# A nanobody against an Actinomycetes response regulator

The surface this nanobody covers is made of an acidic helix, a neighbouring beta strand and the loops around them. It belongs to a response regulator from Actinomycetes, and the sequence may represent just one domain of that protein.

Target sequence: MSLRIVVAEDSVLMRNGIVSLLTRFEHEVIAEVSTAEGLIEAVEADAPDLVITDVRMPPAHSDDGLRAAVKLRARHRQLPVLVLSQYVEQS

Starting nanobody: QVQLVESGGGLVQAGDSLRLSCAASGRTFSRYGMGWFRQALGKEREFVAVIFSSGGITYYTDSVKGRFTISRDNAKNTVYLQMNSLKPEDTAVYYCARLGRLFEDDGTISFEFDYWGQGTQVTVSS

Predicted structure:
């Protein structure tokens, strides 16, 4: 039931919200990272059950999170990666 | 619950080699990074080396680079520290630890270790 989760998000507010929610559902957040490179190192350091990553992260703030997710999938073919988008705004 | 037991310490002369072993209990060893720390008399515990769960990534403190090698055998639930060209300043109690959490903020990485062994004494005489 409990998953070991890596959270990649450069916004402190958003990251804390995600971690709080996951902890409420009794999951274990084993890493909190803010960059694509940090995400890759976290997965290599301790094997997670799930990765939650933002699409845009440093250094480029373009699609580095998505590119990191693709790279992770190449080495960790069965590792689920949940990609979050922050582009959608309501007007 | 995890137990870590170090072994292989002893008294050696400067220039000698020693190999430390750390046996881990449990069935999830291969999922975790492992590290070695040391504490000399009157000093704070300091980081020596870490090996990631993948086995391909290692980090060392500068004073041991080129002399010490961390490795792991997941089949035996064991992490090793091969210590070559030992110096009197390597004298310390060496602790094995399991990586429990990683934090990274803007390129700066912090490791949190959640289980620790009891330590093994290494003494290097001149």
């Amino acid at each position: 039931m409990s998953l070991r989760i890596v959270v990649a998000e450069d916004s402190v507010l958003m990251r804390n919200g995600i971690v709080s929610l996951l902890t409420r559902f009794e999951h274990e957040v084993i890493a909190e990272v803010s960059t694509a490179e940090g995400l890759i190192e976290a997965v290599e350091a301790d094997a997670p059950d799930l990765v939650i990553t933002d699409v845009r992260m440093p250094p480029a703030h373009s699609d580095d999170g998505l590119r990191a997710a693709v790279k992770l999938r190449a080495r960790h073919r069965q590792l689920p990666v949940l990609v979050l988008s922050q582009y959608v705004e309501q007007s | 619950q995890v137990q870590l037991v170090e072994s292989g310490g002893g008294l050696v002369q400067a220039g000698d080699s020693l190999r430390l072993s750390c046996a881990a209990s449990g069935r999830t060893f291969s999922r975790y990074g492992m590290g070695w720390f040391r504490q000399a008399l009157g000093k704070e515990r300091e980081f020596v080396a870490v090996i990631f769960s993948s086995g391909g990534i290692t980090y060392y403190t500068d004073s041991v680079k080129g002399r010490f090698t961390i490795s792991r055998d997941n089949a035996k639930n064991t992490v090793y520290l091969q210590m070559n060209s030992l110096k009197p300043e390597d004298t310390a109690v060496y602790y094995c630890a399991r990586l429990g959490r990683l934090f990274e903020d803007d390129g700066t990485i912090s490791f949190e270790f959640d289980y620790w062994g009891q330590g093994t004494q290494v003494t290097v005489s001149s």

Every structure and outcome here is a computer prediction, and none comes from the lab. Residues are numbered sequentially along each chain, with no antibody numbering scheme. All swaps are in the binding loops of the nanobody (CDR1, CDR2 and CDR3). Each trial is compared with the reference, the best design so far, and a variant is carried forward only if it outperforms that reference.

## CDR1 and CDR3 on the flanks of the site

What does R31L do to the binder's affinity for the target? It lowers predicted affinity sharply. In CDR1, R31 forms a salt bridge with target D49 and hydrogen-bonds to the backbone of target A47. The leucine variant cannot be placed reliably, which suggests that a purely hydrophobic side chain suits this polar spot poorly.

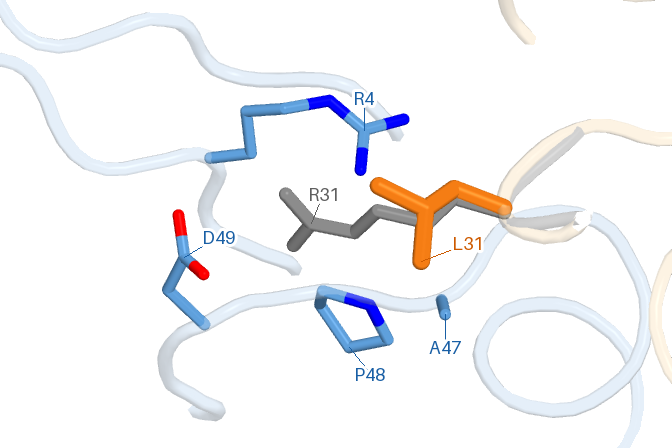
R31L overlaid on the earlier pose near target R4, A47 and D49, with the old side chain gray, the new one orange and target residues blue. Only one of the repeated predictions is pictured each time, with dashes for its possible hydrogen bonds; the text goes by what most predictions agree on, which may be fewer bonds.

Does binding rise after D105Q? Yes, it is predicted to rise. The CDR3 aspartate only grazes target S34, whereas glutamine hydrogen-bonds to target R15. Its extra length probably helps, as may removing a negative charge near an acidic surface. This variant becomes the reference.

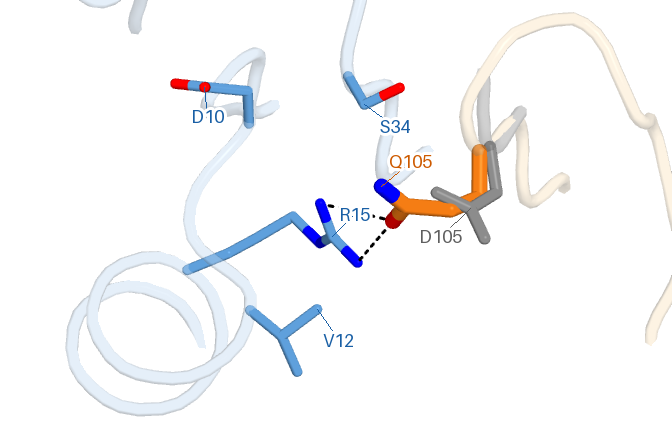
D105Q with target D10, V12, R15 and S34.

Does Y32F+D106S improve the fit to the target? No, modelled binding is much worse. In CDR1, Y32 lies against target R4 and E28 and hydrogen-bonds to both, while phenylalanine only rests on R4. Binder position 106 keeps its backbone bond to target S34, and contacts shift in CDR1 and CDR2. The missing tyrosine hydroxyl is a plausible cause, but the swaps are not tested separately.

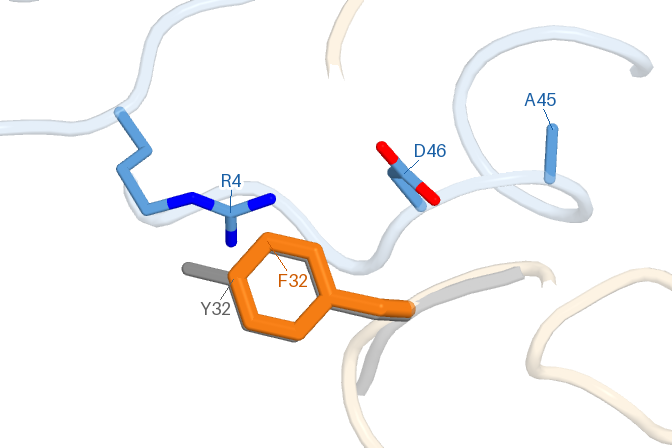
Y32F with target R4, A45 and D46, the old binder overlaid on the new pose.

Which binds more strongly, L102M+Q105N or the reference? Neither, as the predictions look equivalent. Methionine keeps the CDR3 backbone bonds to target I30 and E32, and leans on target A42 instead of A31. Asparagine still bonds to target R15. Both swaps preserve the original chemistry, which probably explains the tie, and neither is kept.

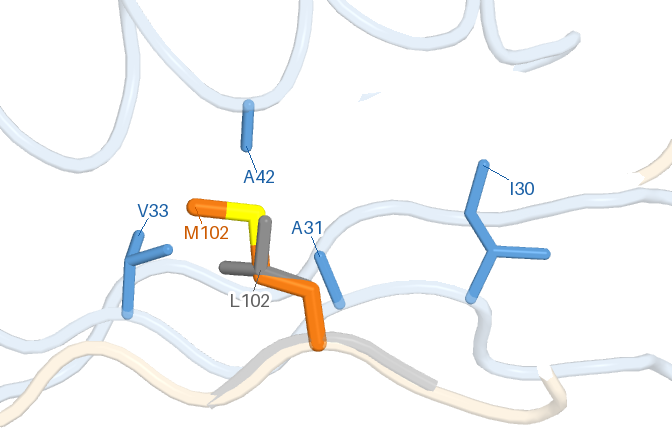
L102M with target I30, A31, V33 and A42.

## CDR3 along the strand and CDR2 at the helix end

After R101D, does the binder hold the target more or less avidly? Far less avidly, by prediction. R101 lies along target V29, I30 and E32, bonding to the V29 backbone and forming a salt bridge with E32. The variant has no dependable modelled position. A short, negative aspartate would likely lose that reach and repel the glutamate.

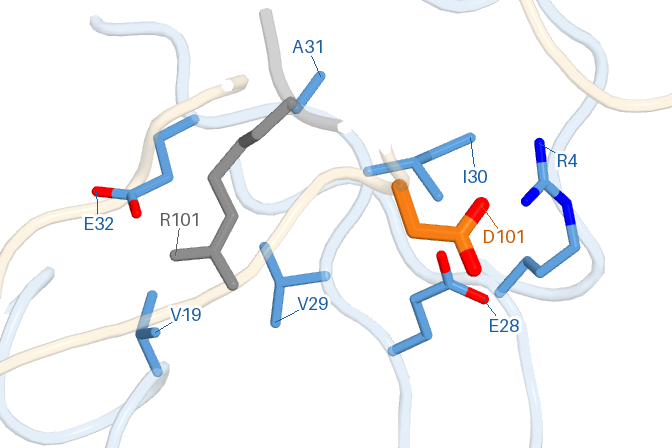
R101D overlaid on the earlier pose near target E28, V29, I30 and E32.

How does E104Y affect affinity? Predicted affinity drops steeply. The E104 side chain hydrogen-bonds to the backbone of target S34 and T35 and to the T35 side chain. Tyrosine keeps its own backbone pairing and touches target E41, but loses those side-chain bonds. Binder Y32 and Q105 also let go of target R4 and R15. A bulky ring seems a poor substitute for a carboxylate cupped by hydrogen-bond donors.

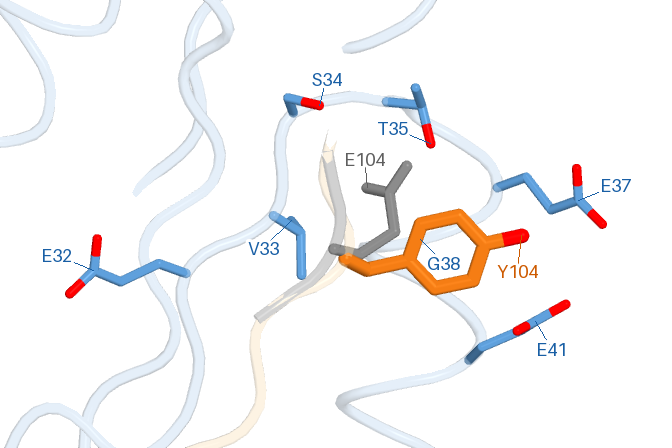
E104Y with target S34, T35, G38 and E41.

Does S54L strengthen binding? No, computed binding falls a long way, and the model cannot settle on a complex. In the reference, this CDR2 serine makes a backbone bond with target A45, at the helix end. Leucine could in principle do the same, so that contact does not explain the loss. Its bulk may crowd the loop.

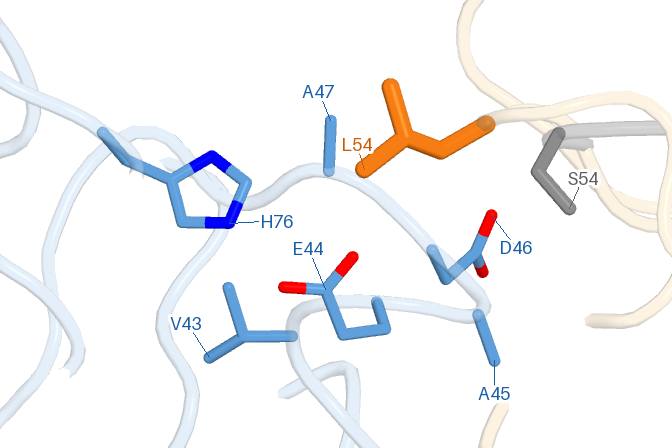
S54L with target E44, A45, D46 and A47.

Does G107L make the surfaces more complementary? No, predicted binding worsens greatly, with no trustworthy placement. G107 only brushes target T35, so contacts say little here. Glycine can adopt backbone angles that are unfavorable for leucine, and CDR3 may need that freedom.

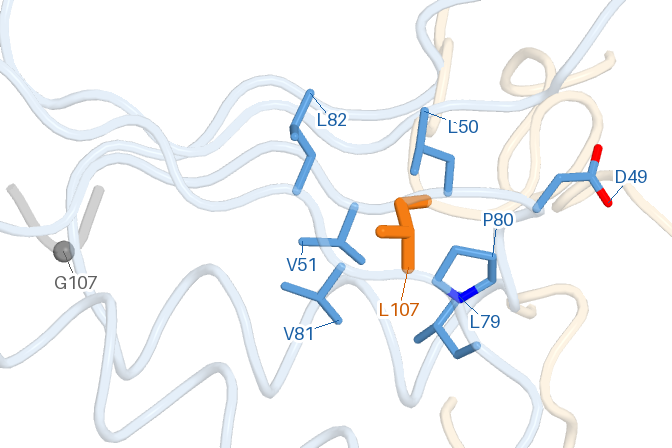
G107L overlaid on the earlier pose, with target D49, L50, V51 and L79 to L82 drawn.

## The CDR1 edge and the CDR3 loop

How does R31H+Y32H rank against the reference? The reference is expected to bind far more strongly. Binder R31 engages target R4, A47 and D49, while Y32 engages target R4 and E28. With histidine at both positions, the binder's location becomes uncertain. Shorter side chains may fail to span these contacts, though this trial cannot apportion the loss.

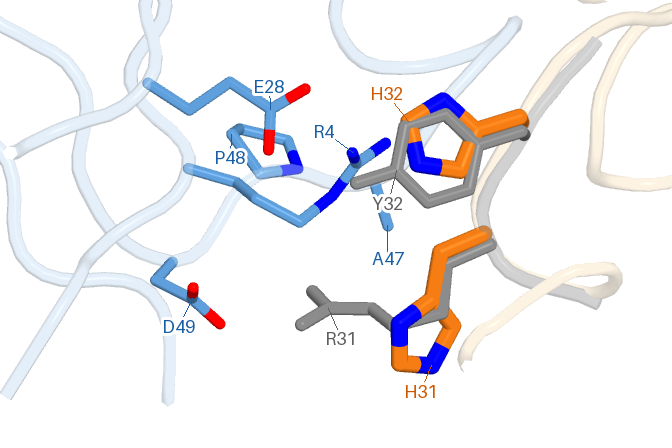
R31H+Y32H overlaid on the earlier pose near target R4, E28, A47 and D49.

Is the binder more or less avid with L102V+I109F? Apparently neither, since modelled binding is about the same. Valine retains leucine's backbone bonds and its contact with target A31. Phenylalanine at 109 rests against target E41, which isoleucine hardly reaches. That added contact brings the pair no net gain, so the reference stands.

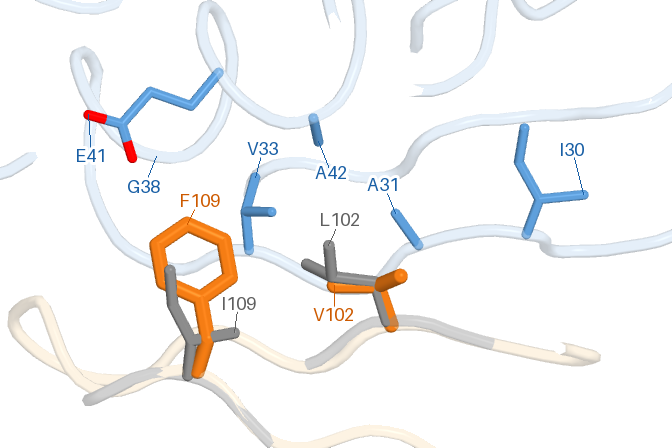
L102V+I109F with target I30, A31, V33 and E41.

What happens to affinity with Y32E? It is predicted to fall heavily. Glutamate loses tyrosine's hydrogen bonds and packing with target R4 and E28, and only skims target R4, A45 and D46. Binder R31 shifts from target R4 toward A47 and P48. Although glutamate could pair with arginine, it lacks a flat ring, and nearby acids may repel it.

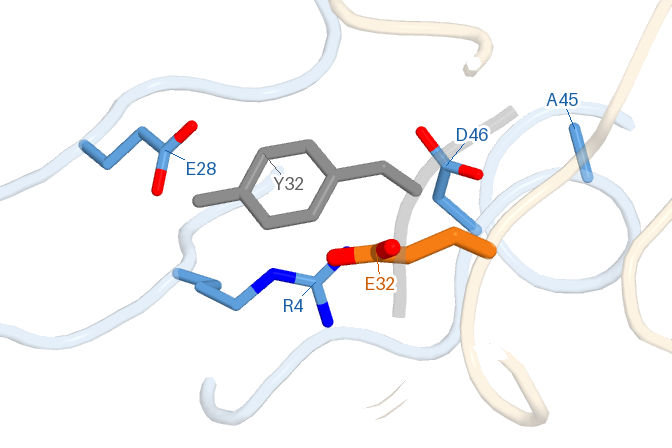
Y32E with target R4, E28, A45 and D46.

Does binding rise with Y32M? No, it falls far in the model. Methionine also gives up target R4 and E28, making only glancing contact with target A45 and D46. Because it is uncharged, repulsion cannot account for every loss at this position. The variants together suggest a preference for tyrosine's large ring and hydroxyl.

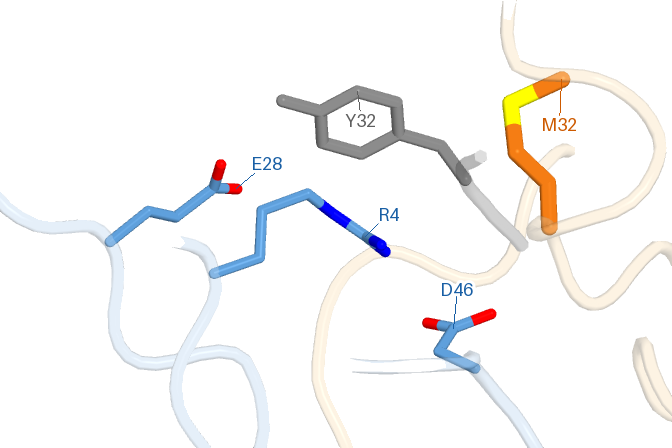
Y32M with target R4, E28 and D46.

Does E104D+Q105D give a better fit? No, predicted binding worsens. D104 keeps the backbone pairing but loses glutamate's side-chain bonds to target S34 and T35, and sits near the like charge of target E41. D105 loses the bond to target R15. Returning to D105 undoes an earlier gain, so the cost of shortening E104 is unclear.

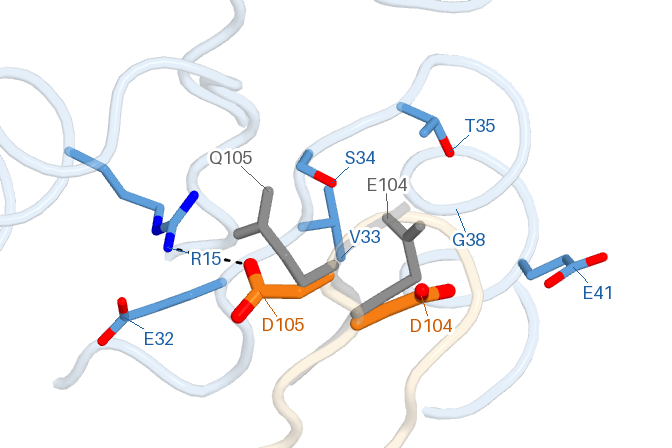
E104D+Q105D with target R15, S34, T35 and E41.

## The helix face and the loop beyond it

Which is the stronger binder, F52Y+L102F or the reference? The variant appears stronger in the prediction. In CDR2, F52 touches target A45 and D46, whereas tyrosine lies along target E41, E44 and A45 and hydrogen-bonds to E41. F102 keeps its backbone pairing and extends leucine's contact with target A31 to V33, E41, A42 and A45, apparently filling the space between strand and helix. CDR1 gains backbone bonds to target A45 and A47, while binder Y32 loses its bond to target E28. Either swap could contribute, and both enter the reference.

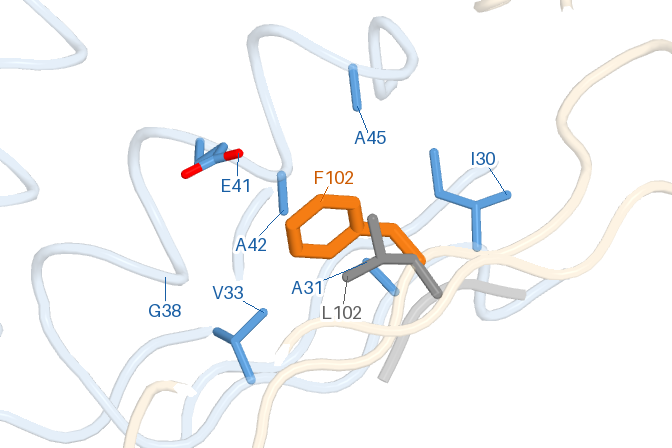
L102F with target A31, V33, E41, A42 and A45.

Does F102P leave the binder more or less avid? Much less avid, the model suggests, and no convincing complex emerges. Phenylalanine, leucine, methionine and valine at this position all pair with the backbone of target I30 and E32. Proline lacks the backbone NH and restricts the chain's shape, so it probably breaks that pairing as well as removing the ring's contacts.

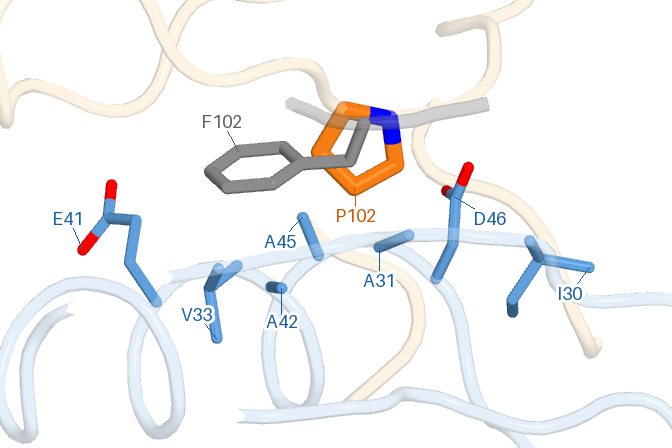
F102P with target I30, A31, V33, A42 and A45.

What does Y59R do to affinity? It raises predicted affinity. In CDR2, tyrosine's hydrogen bond to target E41 becomes a salt bridge, although binder R101 loses contact with target I30. A long, positive side chain likely suits this acidic helix face. R59 joins the reference.

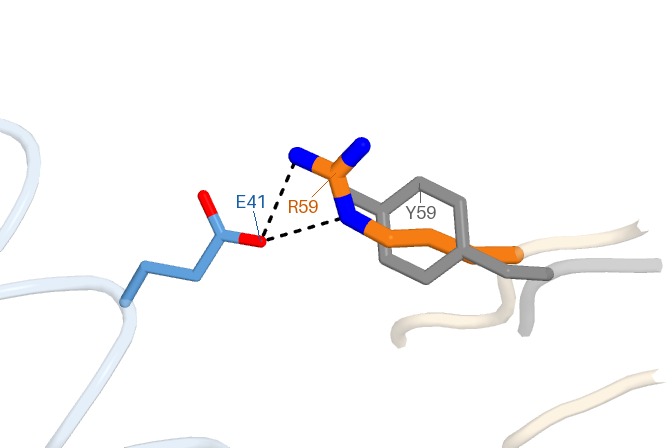
Y59R with target E41.

Does binding rise with R31H on its own? No, computed binding stays about level, and R31 is retained. Histidine loses the salt bridge to target D49 but keeps the backbone pairing with target A47 and rests against it. It also removes a positive charge near target R4, which may compensate. The bridge thus looks dispensable here, hinting that Y32H drives the earlier double-histidine loss, although the reference has since changed.

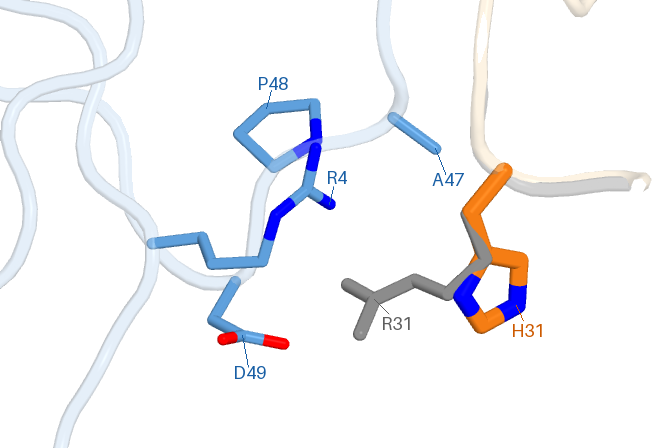
R31H with target R4, A47, P48 and D49.

Does Y52F improve complementarity? No, binding is predicted to worsen. Without the hydroxyl, the ring loses its bond to target E41 and moves from E41 and E44 toward target D46, still touching A45. CDR1 loses its backbone bonds to target A45 and A47, though binder Y32 regains target E28. This isolates a benefit of Y52, whose hydroxyl seems to help seat both loops. The separate contribution of F102 remains unknown.

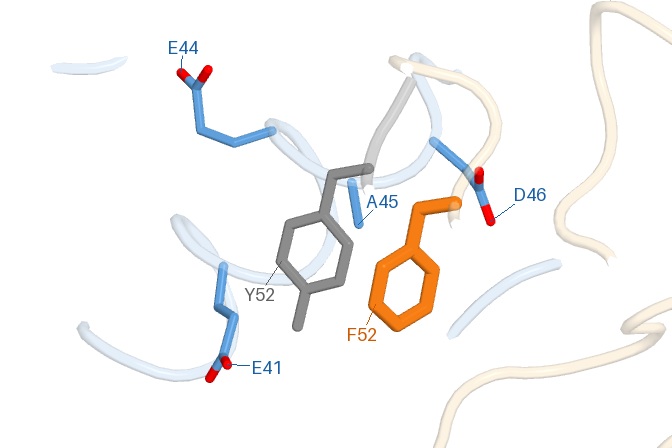
Y52F with target E41, E44, A45 and D46.

## What this target wants from a binder

The best design carries F52Y+Y59R+L102F+D105Q. It is predicted to bind far better than the starting nanobody, and its interface is modelled with confidence.

Final nanobody: QVQLVESGGGLVQAGDSLRLSCAASGRTFSRYGMGWFRQALGKEREFVAVIYSSGGITRYTDSVKGRFTISRDNAKNTVYLQMNSLKPEDTAVYYCARLGRFFEQDGTISFEFDYWGQGTQVTVSS

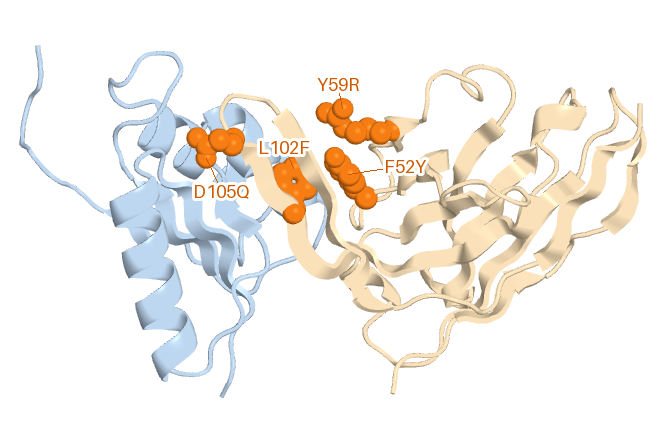
The whole final complex, with the target pale blue, the binder pale orange and side chains that differ from the start as orange spheres.

Along the target strand, the predictions favor a CDR3 that pairs backbone to backbone with target I30, E32 and S34. Binder 101 suits an arginine facing target E32, and 104 a glutamate bonding to target S34 and T35. Position 102 suits a hydrophobic residue with a free backbone NH, and phenylalanine makes the broadest contact of those tried. A neutral amide at 105 reaches target R15.

On the helix, they favor tyrosine at binder 52 and arginine at 59, both engaging target E41. In CDR1 they favor tyrosine at 32 against target R4, with arginine or, in the final background, histidine at 31.

They disfavor leucine in place of binder R31, S54 or G107, aspartate at 101, proline at 102 and tyrosine at 104. Replacing Y32 or removing the Y52 hydroxyl is also best avoided.